# Mutating a helical minibinder against a cupin domain protein

The starting design is a 94-residue minibinder with four helices. Its target is an (S)-ureidoglycine aminohydrolase cupin domain-containing protein from Pseudomonadota.

Target sequence: MKTRIWSGASSAPPLPIAETNASKNEDQTMTITAFGKYTAPKSTPITADLDGWKPVAGTPSMKTWIENKTADGKFLTGFWEAMPGTYHVTYKADELIHLFEGKVTLTEDGTGKTAQFSAGDSFQIDAGFVGTWKTEERIRKIFAIRIA

Starting binder: SEFEALLAEALRRVRRARRSSDSPNARAMLSEIEEKLEAIAAGSDGAEELLDEIWDRLLLLAYGSPDEEIPELIALVIRMRKEARRRRERRRAQ

Modelled complex:
Amino acid sequence: MKTRIWSGASSAPPLPIAETNASKNEDQTMTITAFGKYTAPKSTPITADLDGWKPVAGTPSMKTWIENKTADGKFLTGFWEAMPGTYHVTYKADELIHLFEGKVTLTEDGTGKTAQFSAGDSFQIDAGFVGTWKTEERIRKIFAIRIA
Amino acid sequence: SEFEALLAEALRRVRRARRSSDSPNARAMLSEIEEKLEAIAAGSDGAEELLDEIWDRLLLLAYGSPDEEIPELIALVIRMRKEARRRRERRRAQ
Repeated sequence: MKTRIWSGASSAPPLPIAETNASKNEDQTMTITAFGKYTAPKSTPITADLDGWKPVAGTPSMKTWIENKTADGKFLTGFWEAMPGTYHVTYKADELIHLFEGKVTLTEDGTGKTAQFSAGDSFQIDAGFVGTWKTEERIRKIFAIRIA
Repeated sequence: SEFEALLAEALRRVRRARRSSDSPNARAMLSEIEEKLEAIAAGSDGAEELLDEIWDRLLLLAYGSPDEEIPELIALVIRMRKEARRRRERRRAQ
């Protein structure tokens, strides 16, 4: 079975002004999740290769940090790292990517068309992409995936 | 208790899913999930954190797999996580 994996590792009297503001803000629930810096993700990474990512050249490896997930589980965000090497991949969801570091060459099966991205680039891979992900230089990225 | 019943069912299902999987990557991830569930069963601290880690892995598997066990495991983990939080909040209120 060939499964497509997103690259995810590649949701009254007035109170004293100073006391009131600090105390009430600390007690409030927030709908904001901070991931911190990509160089030191706070969560424990998933180090297994994602299902549907098959090594085809070199000795590639990856780490996935899921930093947030929505309550329905359909929107995943986090950090990902990949070491040099090549995977064959099938994408079953749309993925928005920004590269902090590294270089990747994507080659589409059938057409042989290639795209190259490096540090500072942003791109999206749509569901239905089938091809190779060649990590040419260690990648560190942020990702967002919507699952149908 | 409800938590222990949910945990036993989750262990049974993850073991079945691992045995039936044809994917080495999926089997490796299911083995990680099994280890974490076993740690919870053994009374390890941080059950809520372990359940979050299990949930993340199940979501990654659900993306790539038609295996019917994965959605059932996700539902069990969500219920266990809610129960673990409720127990923690009761302890803080005492």

The binder's third helix supplies most of the interface. Its Asp52 and Asp56 form salt bridges with target Lys69, while Trp55, Arg57, Leu59, Leu60 and Tyr63 lie across a surface that includes target Ile46, Leu50, Ile66, Lys69, Leu76 and Ala93. Nearby, binder Ser23 and Asn25 hydrogen-bond to the target stretch from Leu50 to Trp53.

Every structure and binding effect described here is computed, not measured. Each mutant is compared with the parent sequence, meaning the best design up to that point.

## R57F

R57F is expected to reduce affinity. Phe57, on helix 3, rests against target Ile46 as arginine did, but the binder shifts and its Met29 settles against target Ala48 and Leu50. An aromatic ring might seem a good partner for isoleucine, and the contacts do not explain the loss.

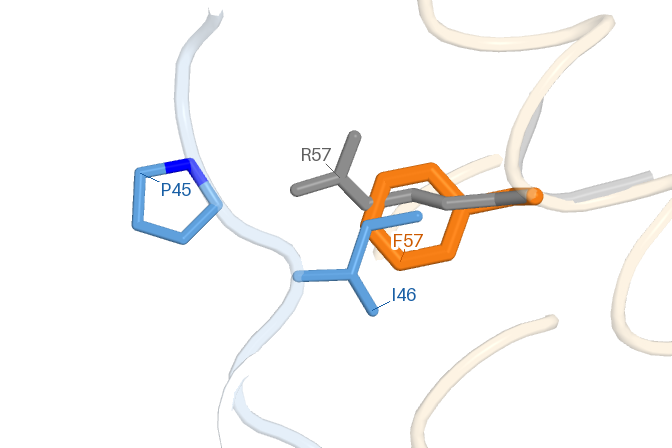
R57F beside target Pro45 and Ile46, with the old side chain gray, the new one orange and target residues blue. In every panel, a dashed line is a polar contact in that particular model; the discussion ignores those that don't recur across predictions.

## M29V/E53Y/Y63F

Predicted binding is greatly reduced for M29V/E53Y/Y63F. In the parent sequence, Met29 grazes the target loop around Ala48, Glu53 has no lasting contact, and Tyr63 leans on target Ala93. The mutant cannot be placed reliably on the target, so no single mutation can be blamed.

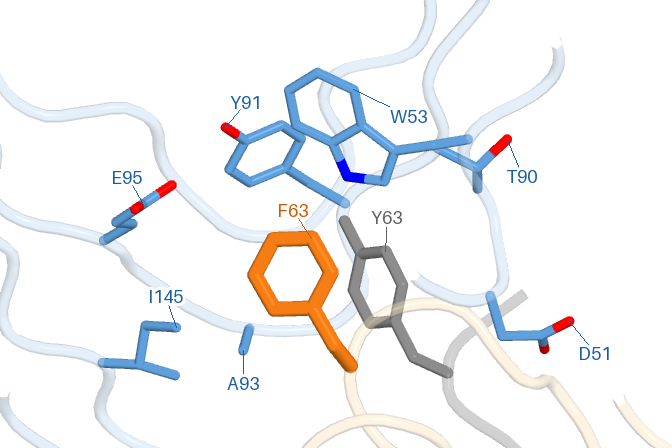
Y63F with target residues including Trp53, Tyr91, Ala93 and Ile145.

## N25Y

N25Y is predicted to destabilize the complex severely. Asn25, on helix 2, nestles against target Asp49 and Leu50 and hydrogen-bonds to the backbone of Leu50 and Trp53. With tyrosine, no dependable binding arrangement emerges. A small amide can both donate and accept hydrogen bonds at close range, which the bulky ring probably cannot reproduce here.

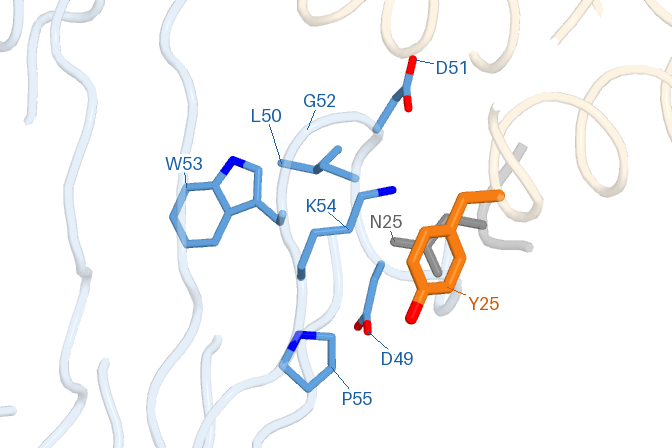
N25Y beside the target segment from Asp49 to Pro55.

## S23N

The S23N mutant is expected to be a weaker binder. This loop position keeps its hydrogen bond to target Asp51, but binder Asn25 loses its bond to the Leu50 backbone. The longer side chain may preserve its own interaction at its neighbor's expense.

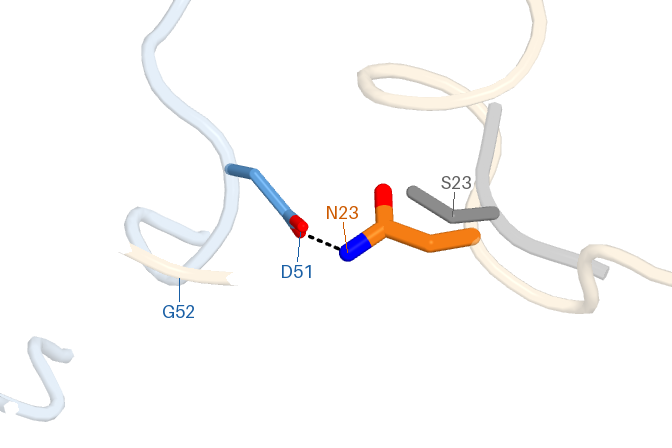
S23N next to target Asp51 and Gly52.

## Y63A/R87D

Y63A/R87D is expected to enhance affinity. Tyr63 lay against target Ala93, whereas Ala63 meets Ile147. The binder shifts, bringing its Leu59 onto target Ile147 and its Leu60 onto Leu76. Removing the ring plausibly lets helix 3 seat better, although the change at position 87, which has no steady target contact in either form, may contribute. This mutant becomes the parent sequence.

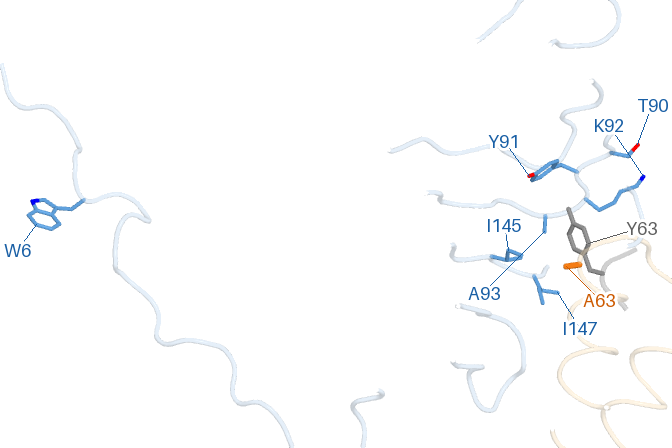
Y63A among target residues including Lys92, Ala93, Ile145 and Ile147.

## E2Y

With E2Y, predicted binding is essentially unchanged. Neither residue at this helix 1 position engages the target. A salt bridge between binder Arg85 and target Asp27 disappears at no apparent cost, and the parent sequence stays.

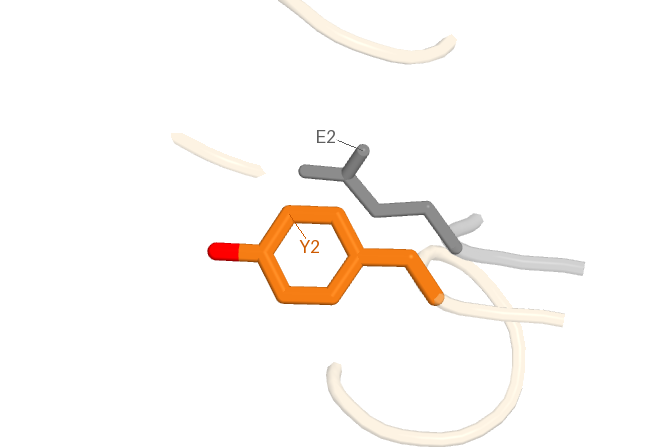
E2Y, with no target residue near enough to show.

## G64A

G64A is predicted to stabilize the complex. Gly64, at the end of helix 3, only brushes target Asp51 and Lys92, while alanine's methyl group sits against Asp51. Alanine also favors helices more than glycine does, so either effect could help. The mutation is carried forward.

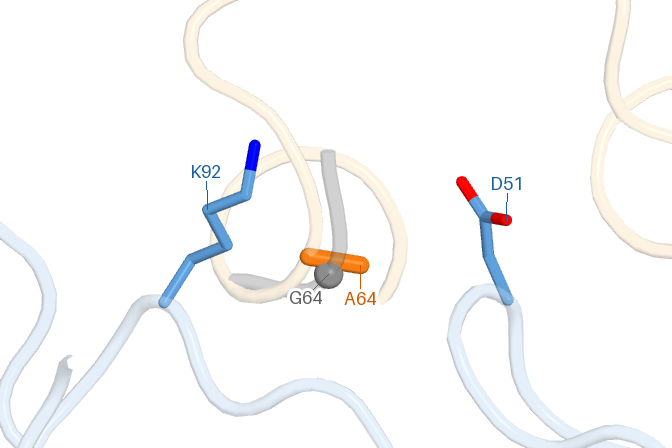
G64A with target Asp51 and Lys92.

## E2Y/L59A/P71R

The E2Y/L59A/P71R mutant is expected to be a stronger binder. Leu59 touched target Lys69, Gly73, Leu76 and Ile147, and Ala59 keeps only Leu76. As the binder shifts, however, its Ala63 reaches target Ile145 and its Pro66 meets Lys92 and Ile147. On helix 4, Arg71 lies against target Lys74, where proline had no steady partner. Tyr2 remains off the interface.

Since E2Y made no difference earlier, the gain probably comes from one or both of the other mutations. All three enter the parent sequence.

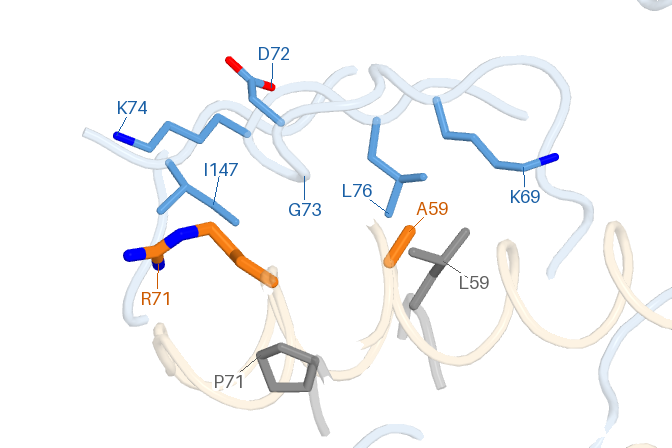
L59A and P71R with target residues including Lys69, Lys74, Leu76 and Ile147.

## S65T

S65T leaves predicted binding about the same. Ser65, in the loop after helix 3, skims target Asp51 and Lys92, whereas threonine hydrogen-bonds to Asp51. The binder shifts and its Arg85 again pairs with target Asp27. Exposed polar contacts compete with water, which may be why these add so little. Serine is retained.

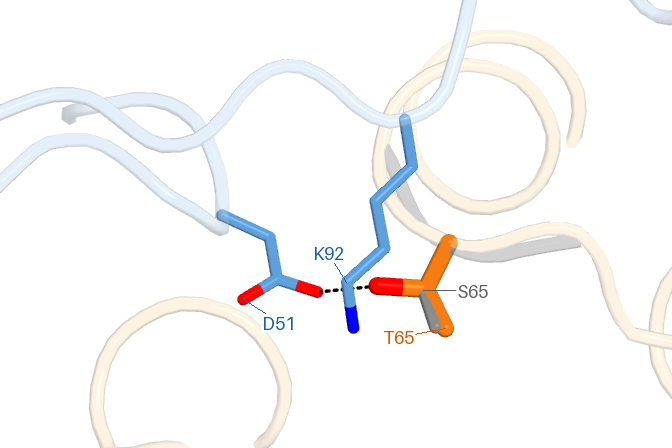
S65T near target Asp51 and Lys92.

## E53Q

E53Q is expected to have little effect on affinity. Although it lies on helix 3, position 53 holds no steady target contact as glutamate or glutamine. The binder moves somewhat, but this charge appears dispensable. The mutation is not kept.

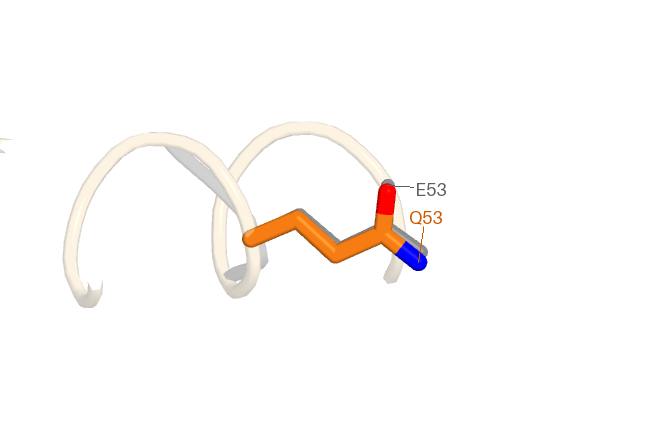
E53Q, with no target residue within drawing range.

## W55F/L60D/I74Q

W55F/L60D/I74Q is expected to reduce affinity sharply. In the parent sequence, Trp55 lies along target Lys69, Leu60 is cradled by Ile46, Leu50, Thr64, Ile66 and Leu76, and Ile74 grazes Ala71 and Gly73. The mutant docks differently, and none of the new residues holds a contact. Putting a charge into Leu60's largely hydrophobic site is the likeliest cause, though it is not tested alone.

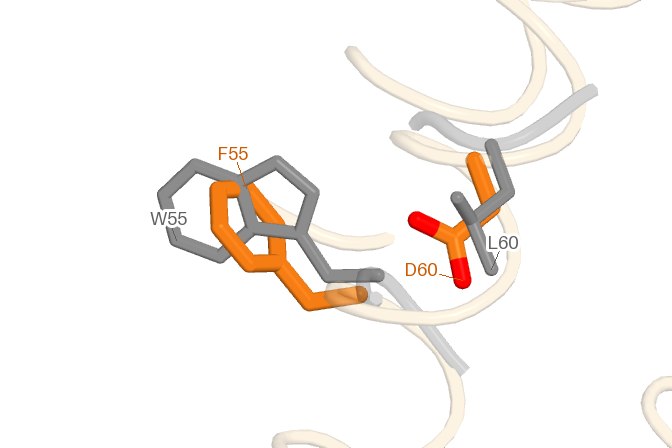
L60D and W55F, with the old binder overlaid on the new pose and no target residue close enough to show.

## A8G

Predicted binding holds steady with A8G. This helix 1 position is off the interface before and after. A shift brings binder Arg85 against target Glu26 and into a salt bridge with Asp27, again without evident benefit. Ala8 stays.

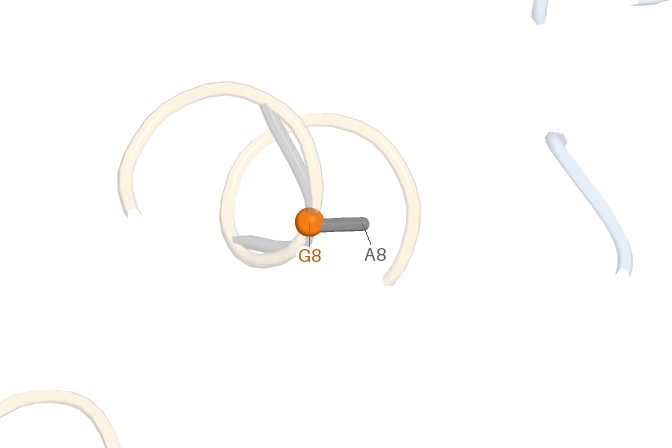
A8G, with the old binder overlaid on the new pose and no target residue nearby.

## A64G

The reversion A64G is expected to leave affinity roughly unchanged. The binder shifts, and the methyl contact with target Asp51 gives way to glancing contacts with Asp51 and Lys92. Alanine's earlier advantage may therefore depend on the surrounding sequence, which has since changed. The parent sequence keeps Ala64.

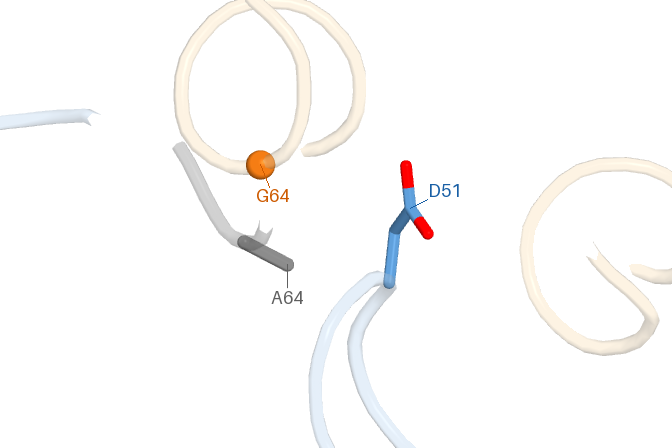
A64G beside target Asp51.

## R85V

R85V makes no clear difference to predicted binding. Arg85, on helix 4, only brushes target Ser7 in the current parent sequence, and valine has no steady partner. The binder shifts and its Asp52 loses the salt bridge to target Lys69, suggesting that this pair is not essential. Arginine remains.

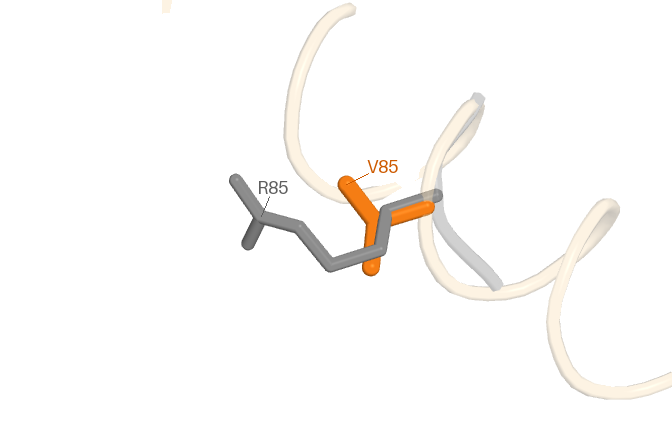
R85V, with the old binder overlaid on the new pose and no target residue in range.

## E32D/I74W/E89D

E32D/I74W/E89D is predicted to destabilize the complex. Trp74 presses on target Asp72 and Gly73, where isoleucine only skimmed the loop. Asp32 gives up glutamate's faint contact with target Ala48, and position 89 stays uninvolved. As the binder shifts, it loses the Asp52 salt bridge and Asp56 packing with target Lys69, along with Pro66's contact with Ile147. The large indole may lever the binder aside, but its effect is not isolated.

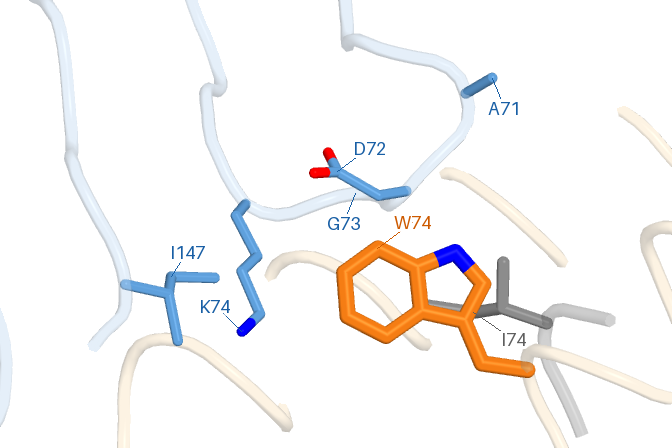
I74W with target residues including Ala71, Asp72 and Gly73.

## A64G/I74V/E89L

Predicted binding is reduced for A64G/I74V/E89L. Gly64 again only grazes target Asp51 and Lys92, Val74 loses isoleucine's light touch, and position 89 still has no partner. The shifted binder gains a contact between its Trp55 and target Ala71, but loses those of Ala26 with Asp51 and Asp52 with Lys69. A64G alone was tolerated, which points to the other mutations or to the combination.

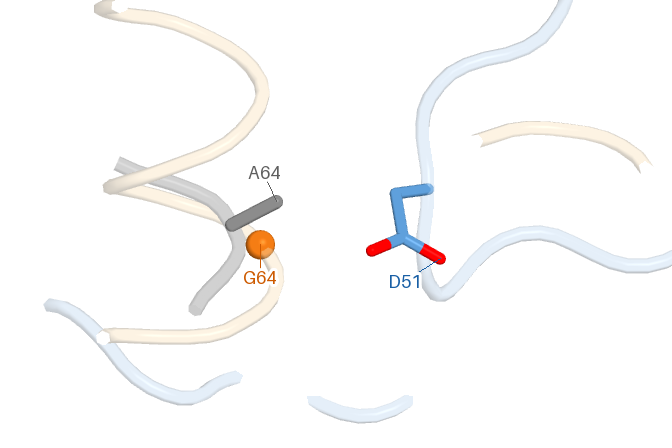
A64G and the neighboring target Asp51.

## What the predictions favor

The best design carries E2Y/L59A/Y63A/G64A/P71R/R87D. It is expected to be a much stronger binder than the starting design, and its interface is modelled with confidence.

Final binder: SYFEALLAEALRRVRRARRSSDSPNARAMLSEIEEKLEAIAAGSDGAEELLDEIWDRLALLAAASPDEEIRELIALVIRMRKEARRDRERRRAQ

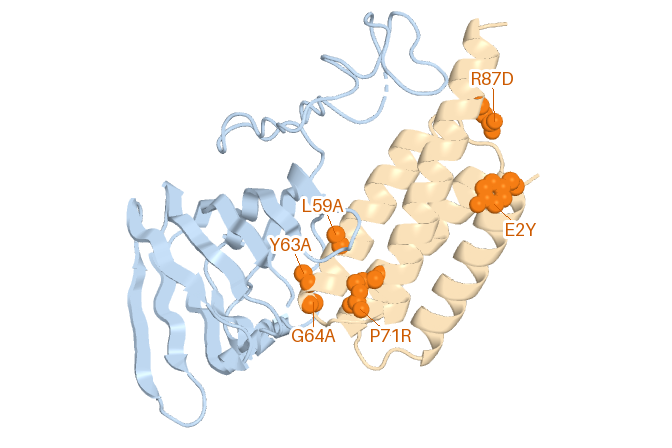
The final complex, with the target pale blue, the binder pale orange and side chains that differ from the start as orange spheres.

The predictions favor a hydrophobic anchor at binder position 60, where leucine meets target Ile46, Leu50, Thr64, Ile66 and Leu76. Small side chains at 59 and 63 accompany the gains, apparently letting the helix and Pro66 settle against target Leu76, Ile145 and Ile147. Alanine at 64 helps in one background and is optional in another.

Around this core, the models favor compact polar residues, Ser23 and Asn25, for bonding to target Asp51 and the nearby backbone. Binder Trp55, Asp56 and the more expendable Asp52 surround target Lys69. Arginine is preferred to phenylalanine at 57, and Arg71 adds a contact with target Lys74.

The changes to avoid are a bulky ring at 25, asparagine at 23 and probably a charge at 60. Position 74 merits caution, since every mutant altering it is predicted to bind less well, though each carries other mutations. Extra polar contacts at the rim bring no clear predicted gain.